# Exploring a minibinder's interface with ribonuclease VapC

The starting design is a 65-residue minibinder modelled against ribonuclease VapC from Ottowia, meeting a largely helical surface with its strands and loops.

Target sequence, possibly one domain of the protein: MTSWPVYIDTSLWCAYCFNEPEQPAAVAWLAQAELDKAATSIWTRTEFASAVGVKLRAKAQGKPPVDTAAGERQFASALDMTPELTVIQDDFLYAARLCVDHQIAGLRAGDALHLAVALRHGCKALASLDKVMNTCAQALGLKLVNLN

Starting binder: MRRRSVEVRHEGKTYRLKLPRSAPPEVDPDEVEILAMGKLPGSDTYSVIFEYEGIMFLGQAIRIN

This is the structural model for those sequences.
Amino acid sequence: MTSWPVYIDTSLWCAYCFNEPEQPAAVAWLAQAELDKAATSIWTRTEFASAVGVKLRAKAQGKPPVDTAAGERQFASALDMTPELTVIQDDFLYAARLCVDHQIAGLRAGDALHLAVALRHGCKALASLDKVMNTCAQALGLKLVNLN
Amino acid sequence: MRRRSVEVRHEGKTYRLKLPRSAPPEVDPDEVEILAMGKLPGSDTYSVIFEYEGIMFLGQAIRIN
């Protein structure tokens, strides 16, 4: 049975790829990570594309510009080095159950899918900047990484 | 498609840096800046974050001297 030390969600990748306050913590952790044994998933690609759209709309609203082209290239580099776990129908069904079970904490659908994938593949820890996701992950038995 | 590599000097040591597919087609090794390295457990391989032309990339490297 293959074991994955850590699953990395979209929030950490976005912090790495965009010049935001959490970027230094994401860079520091990724530099120490064993990336060929870390995991993410194809769902991360969808969420990252959505995050690019958010940055583009924020620019149109007069917020400080983010270099989305550089961010996309940084994400592509990350995917070259980080295994992408498969996503199957059962992950969506379990994610739906997780949303119900963790509704008080406010677990969102996309975050629930990450957790479902991570748990099915036997991931040991979650690397995420999302507080709700981290709370739910810990309740589900995943270790949390220290993102100082 | 085989991954391209370059030899990079960092802190007095030489590393063979395996480039991600997203790196530019021509990489000048002298313009690569290693920002951070971590040795992978049980391996002679390093996890690397490097900067090239203002963009950060994730890569792997092996020390060769």

Binder residues 55 to 60, in the fifth strand, run across the target, with M56 and L58 among target residues including W13, Y16, V27 and A78. The binder's G38, L40, S47 and I49 meet the target between V27 and E34, while the binder loop from P20 to S22 lies near the target's A76, S77 and D80.

All structures and outcomes here come from structure prediction, and none has been tested experimentally. Each step makes one binder mutation in the working design, the best so far, and is compared with it.

## 1. G38A

Binder G38, in the third strand, forms a backbone hydrogen bond with target A31. What happens when it gains a methyl group?

Result: The calculation is about neutral, so glycine stays. Alanine touches target Q32 but lacks the bond to A31, and the gain and loss may cancel.

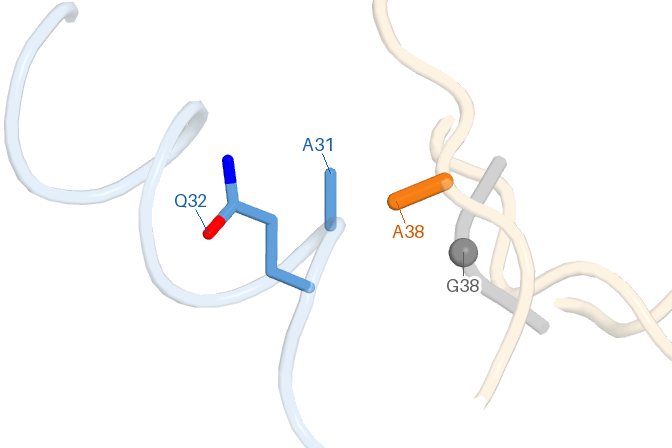
G38A beside target A31 and Q32, with the old side chain gray, the new one orange and target residues blue. In every panel, a dashed line is a polar contact in that particular model; the text follows the consensus of the predictions, so the two can differ.

## 2. L40H

Binder L40 sits in a loop against target E34. How does histidine fare there?

Result: The calculation favors it, and H40 joins the working design. It still touches E34, and a polar ring plausibly suits that acidic neighbor better than leucine does. Backbone hydrogen bonds also appear from binder M37 to target Q32 and from binder L58 to target Y16, although the side-chain contact of binder M56 with Y16 is lost.

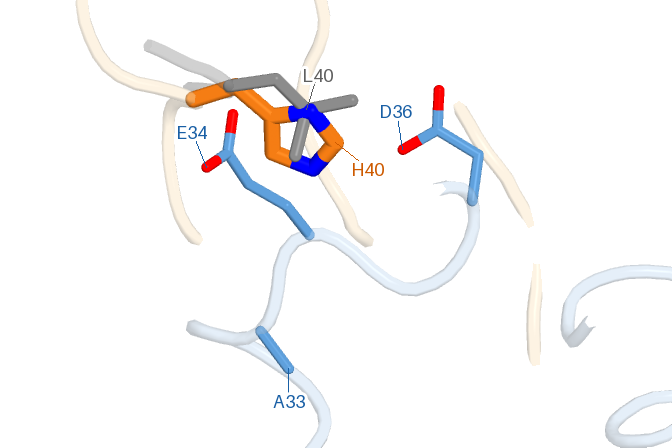
L40H with target A33, E34 and D36.

## 3. I55Y

In the working design, binder I55 rests against target A70 and Q74. What does tyrosine do in its place?

Result: It is strongly disfavored, and I55 remains. The model cannot place the binder reliably, so there are no new contacts to interpret. A ring may fit poorly where a branched aliphatic side chain sat.

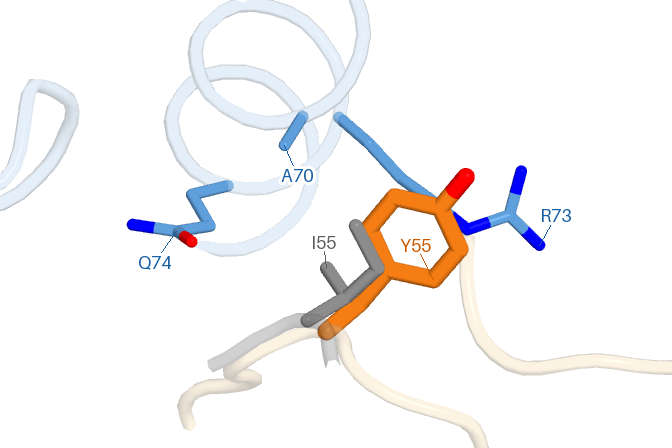
I55Y with target A70, R73 and Q74.

## 4. M56L

Binder M56 touches target Q23, V27 and Q74, and its backbone hydrogen-bonds to Y16 and Q74. How does the shorter leucine compare?

Result: The two come out about even, and methionine is retained. Leucine no longer reaches Q23 or V27 but preserves the Q74 contact and both backbone bonds, suggesting that these matter more than side-chain reach.

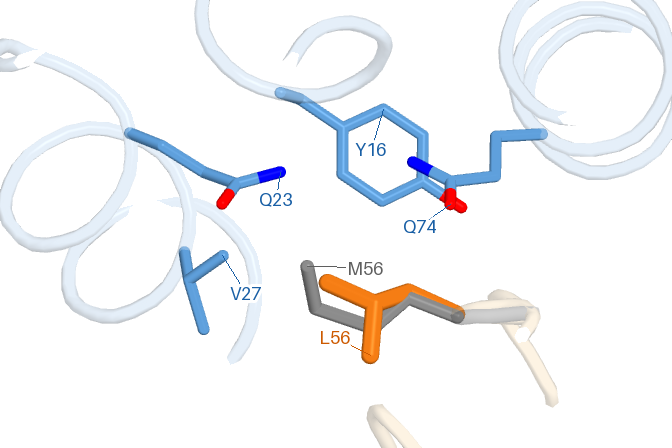
M56L with target Y16, Q23, V27 and Q74.

## 5. S47M

Binder S47, in the fourth strand, touches target A31 and hydrogen-bonds to the backbone of A33. What follows from putting methionine here?

Result: The calculation disfavors the mutation, leaving serine in place. Methionine reaches target A31, L35 and M81 but cannot supply the hydroxyl's bond. Binder H40 now bonds to A33 instead, while binder P41 leaves target E34. The added hydrophobic contact apparently does not repay the loss of serine.

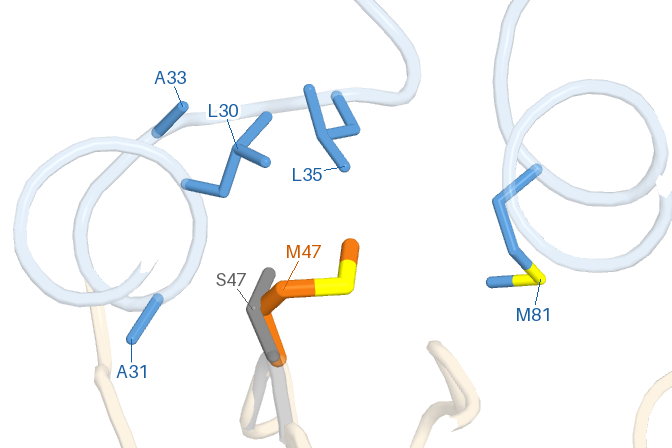
S47M with target L30, A31, A33, L35 and M81.

## 6. S22L

Binder loop residue S22 hydrogen-bonds with target R73 and touches A76. How does leucine perform here?

Result: Leucine is strongly favored by the calculation and is carried forward. It gives up the R73 bonds but lies against target A76, S77 and D80, probably covering that helix face better. Elsewhere, binder L58 gains target L30 and M81, and binder M56 regains Y16, while binder P20 and R21 lose contacts with S77 and D80 respectively. Part of the benefit may come from this resettling.

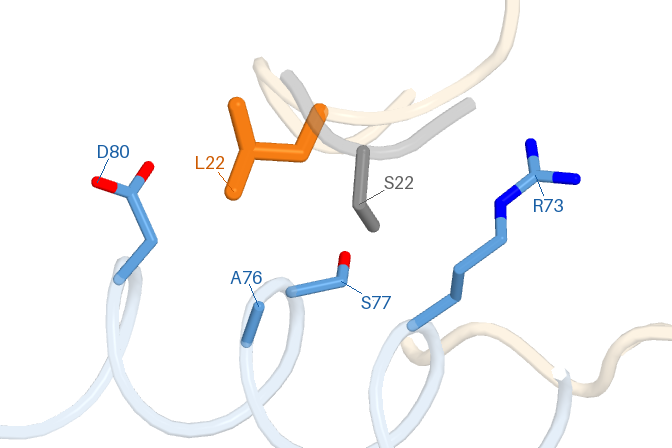
S22L with target R73, A76, S77 and D80.

## 7. H40F

Binder H40 lies against target E34. What if its ring becomes that of phenylalanine?

Result: This is disfavored, so histidine stays. Phenylalanine also touches E34, and the contacts alone do not explain the difference. Since histidine outperforms both leucine and phenylalanine, polarity seems more useful here than a ring as such.

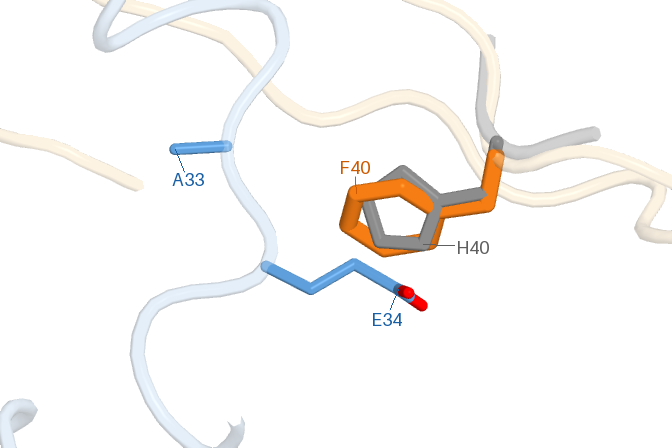
H40F with target A33 and E34.

## 8. P20A

Binder P20, in a loop, only grazes target S77 and M81. What is the effect of alanine?

Result: The calculation disfavors it by a wide margin, and proline is kept. Alanine contacts M81, while binder L58 loses that same residue. Proline restricts the backbone, so its value may lie in shaping the loop that carries L22.

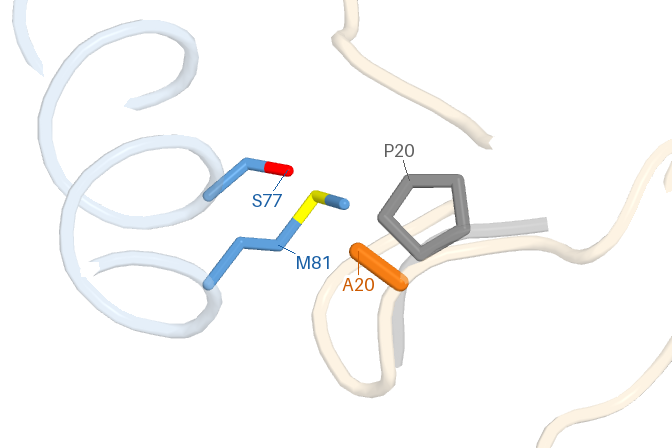
P20A with target S77 and M81.

## 9. I49G

Binder I49, in the fourth strand, nestles against target V27, L30 and A31. What happens without its side chain?

Result: The outcome is essentially unchanged, and I49 stays. Glycine just brushes A31, but binder L35 now reaches target V27, and binder V48 replaces G38 as the backbone partner of A31. Neighboring residues seem to compensate for the missing bulk.

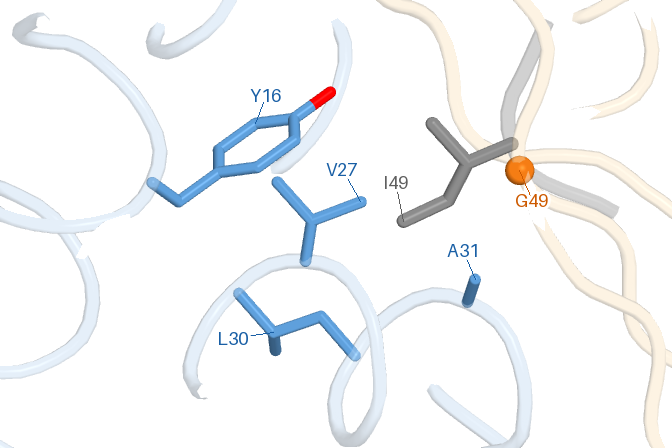
I49G with target Y16, V27, L30 and A31.

## 10. G59N

Binder G59, in the fifth strand, makes only faint contact with target M81. How is asparagine received?

Result: It is heavily disfavored, and the working design keeps glycine. Asparagine rests on M81, and binder L58 loses its own contact there. A side chain at 59 may disturb how this strand sits against the target.

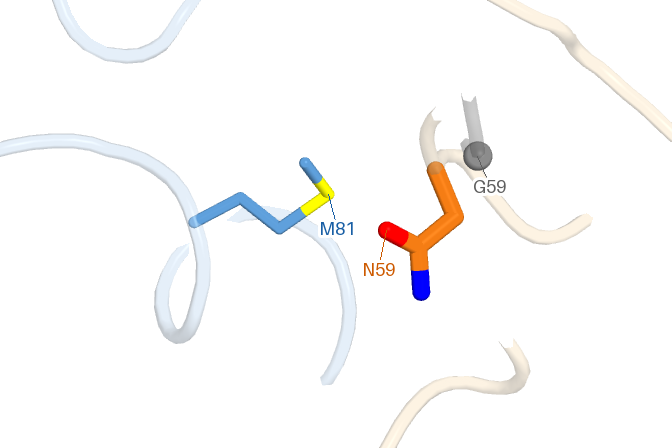
G59N with target M81.

## 11. S47V

Binder S47 still touches target A31 and bonds to the A33 backbone. What does valine, closer to serine in size, do here?

Result: The calculation strongly disfavors valine, so S47 remains. The A31 contact survives, but the A33 bond does not. Both replacements remove that bond, pointing to the hydroxyl as the useful feature. Methionine's extra contacts may have softened its penalty.

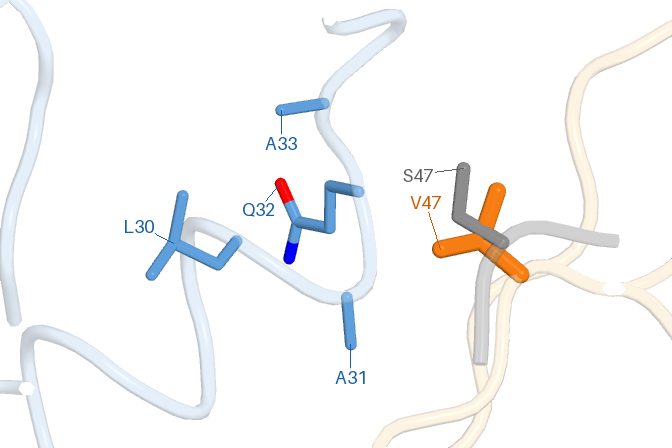
S47V with target L30, A31, Q32 and A33.

## 12. I49F

Binder I49 covers target V27, L30 and A31. How does the larger phenylalanine compare?

Result: Phenylalanine is disfavored and is not adopted. It keeps those contacts and adds target Y16, and binder R3 gains a salt bridge with target D80. However, the side chain of binder M56 loses V27 and Q74, and binder L22 loses S77. The ring probably crowds its neighbors out of position.

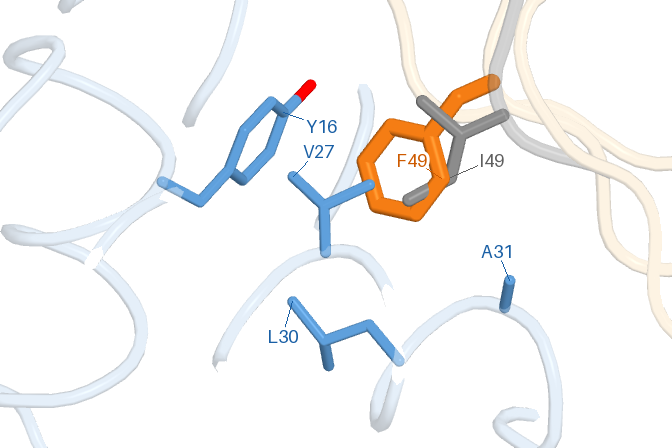
I49F with target Y16, V27, L30 and A31.

## 13. I55H

Binder I55 now sits against target A70 and R73. What does histidine make of this spot?

Result: The mutation is sharply disfavored, and isoleucine stays. Histidine hydrogen-bonds to R73, but neighboring binder M56 loses its backbone bonds to target Y16 and Q74, along with its Q23 contact. Together with the tyrosine outcome, this suggests that isoleucine's shape helps seat the strand.

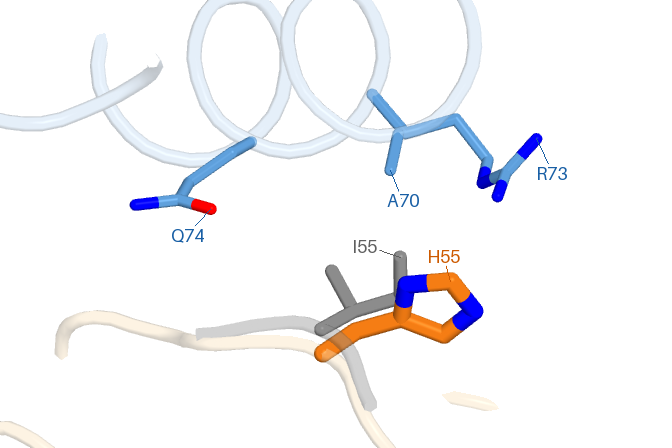
I55H with target A70, R73 and Q74.

## 14. I49V

Binder I49 continues to touch target V27, L30 and A31. What comes of trimming one carbon to give valine?

Result: Valine is favored by the calculation and enters the working design. It touches the same residues, so the contacts offer no direct explanation. It may cover the patch with less crowding, whereas glycine relieves crowding at the cost of coverage and phenylalanine adds too much bulk.

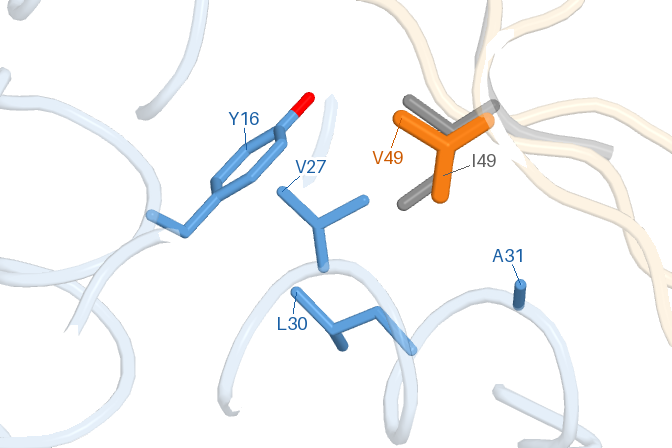
I49V with target Y16, V27, L30 and A31.

## 15. G59R

Binder G59 lies at the fringe of target M81. What does a long, positively charged arginine do here?

Result: The calculation strongly disfavors it, and G59 is retained. Arginine hydrogen-bonds to target S77, forms a salt bridge with D80 and touches M81, but binder L22 loses A76, S77 and D80. As with asparagine, a side chain here appears to displace a useful leucine contact.

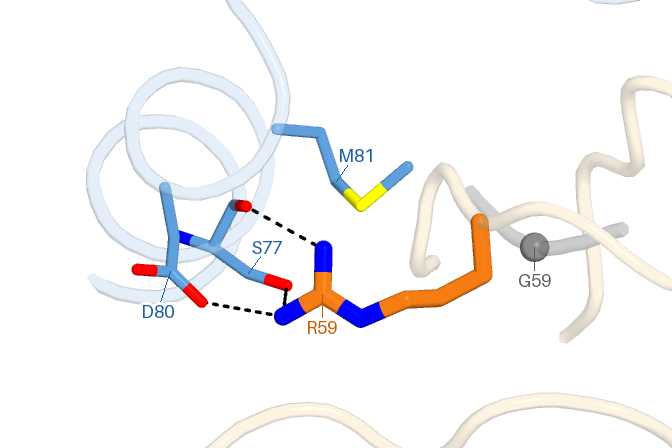
G59R with target S77, D80 and M81.

## 16. P20F

Binder P20 still only skims target S77 and M81. How does phenylalanine fare?

Result: It is disfavored by a large margin, so proline stays. Phenylalanine makes fuller contact with both residues, and the contacts do not account for the penalty. That both small and large replacements do poorly fits a role for proline in holding the loop's shape.

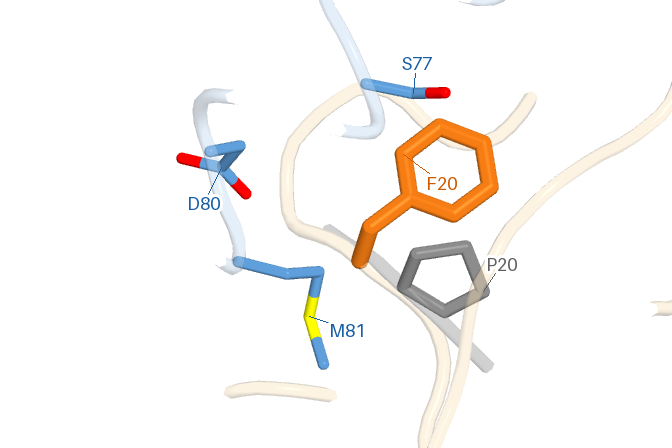
P20F with target S77, D80 and M81.

## The resulting design

The best design carries L40H, S22L and I49V. The calculation strongly favors it over the start and predicts its interface with confidence.

Final binder: MRRRSVEVRHEGKTYRLKLPRLAPPEVDPDEVEILAMGKHPGSDTYSVVFEYEGIMFLGQAIRIN

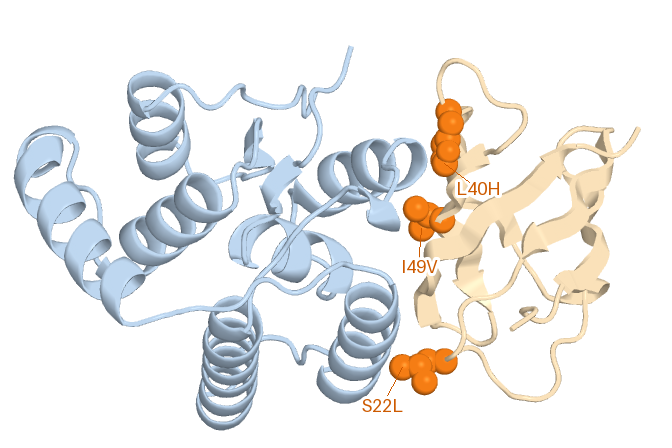
The whole final complex, with the target pale blue, the binder pale orange and the side chains that differ from the start as orange spheres.

## What this target wants from a binder

The predictions favor a closely seated fifth strand. Binder M56 makes backbone bonds to target Y16 and Q74, and leucine serves about equally well there. Binder F57 touches target S77, while binder L58 spans target Y16, L30, L35, A78 and M81, though neither position was varied. On either side, the calculation prefers isoleucine at 55 and glycine at 59.

Around that strand, the predictions favor leucine at binder position 22 against target A76, S77 and D80, with proline at 20 probably shaping the loop and binder R21 forming a salt bridge to D80. They also favor a compact valine at 49 over target V27, L30 and A31, serine at 47 bonding to the target's A33 backbone, and a polar histidine at 40 beside target E34.

The choices to avoid, by these predictions, are rings at binder positions 49 and 55, hydrophobic replacements at 40 and 47, a side chain at 59 and the loss of proline at 20. A new contact, even a salt bridge, can be a poor trade when it displaces those already in place.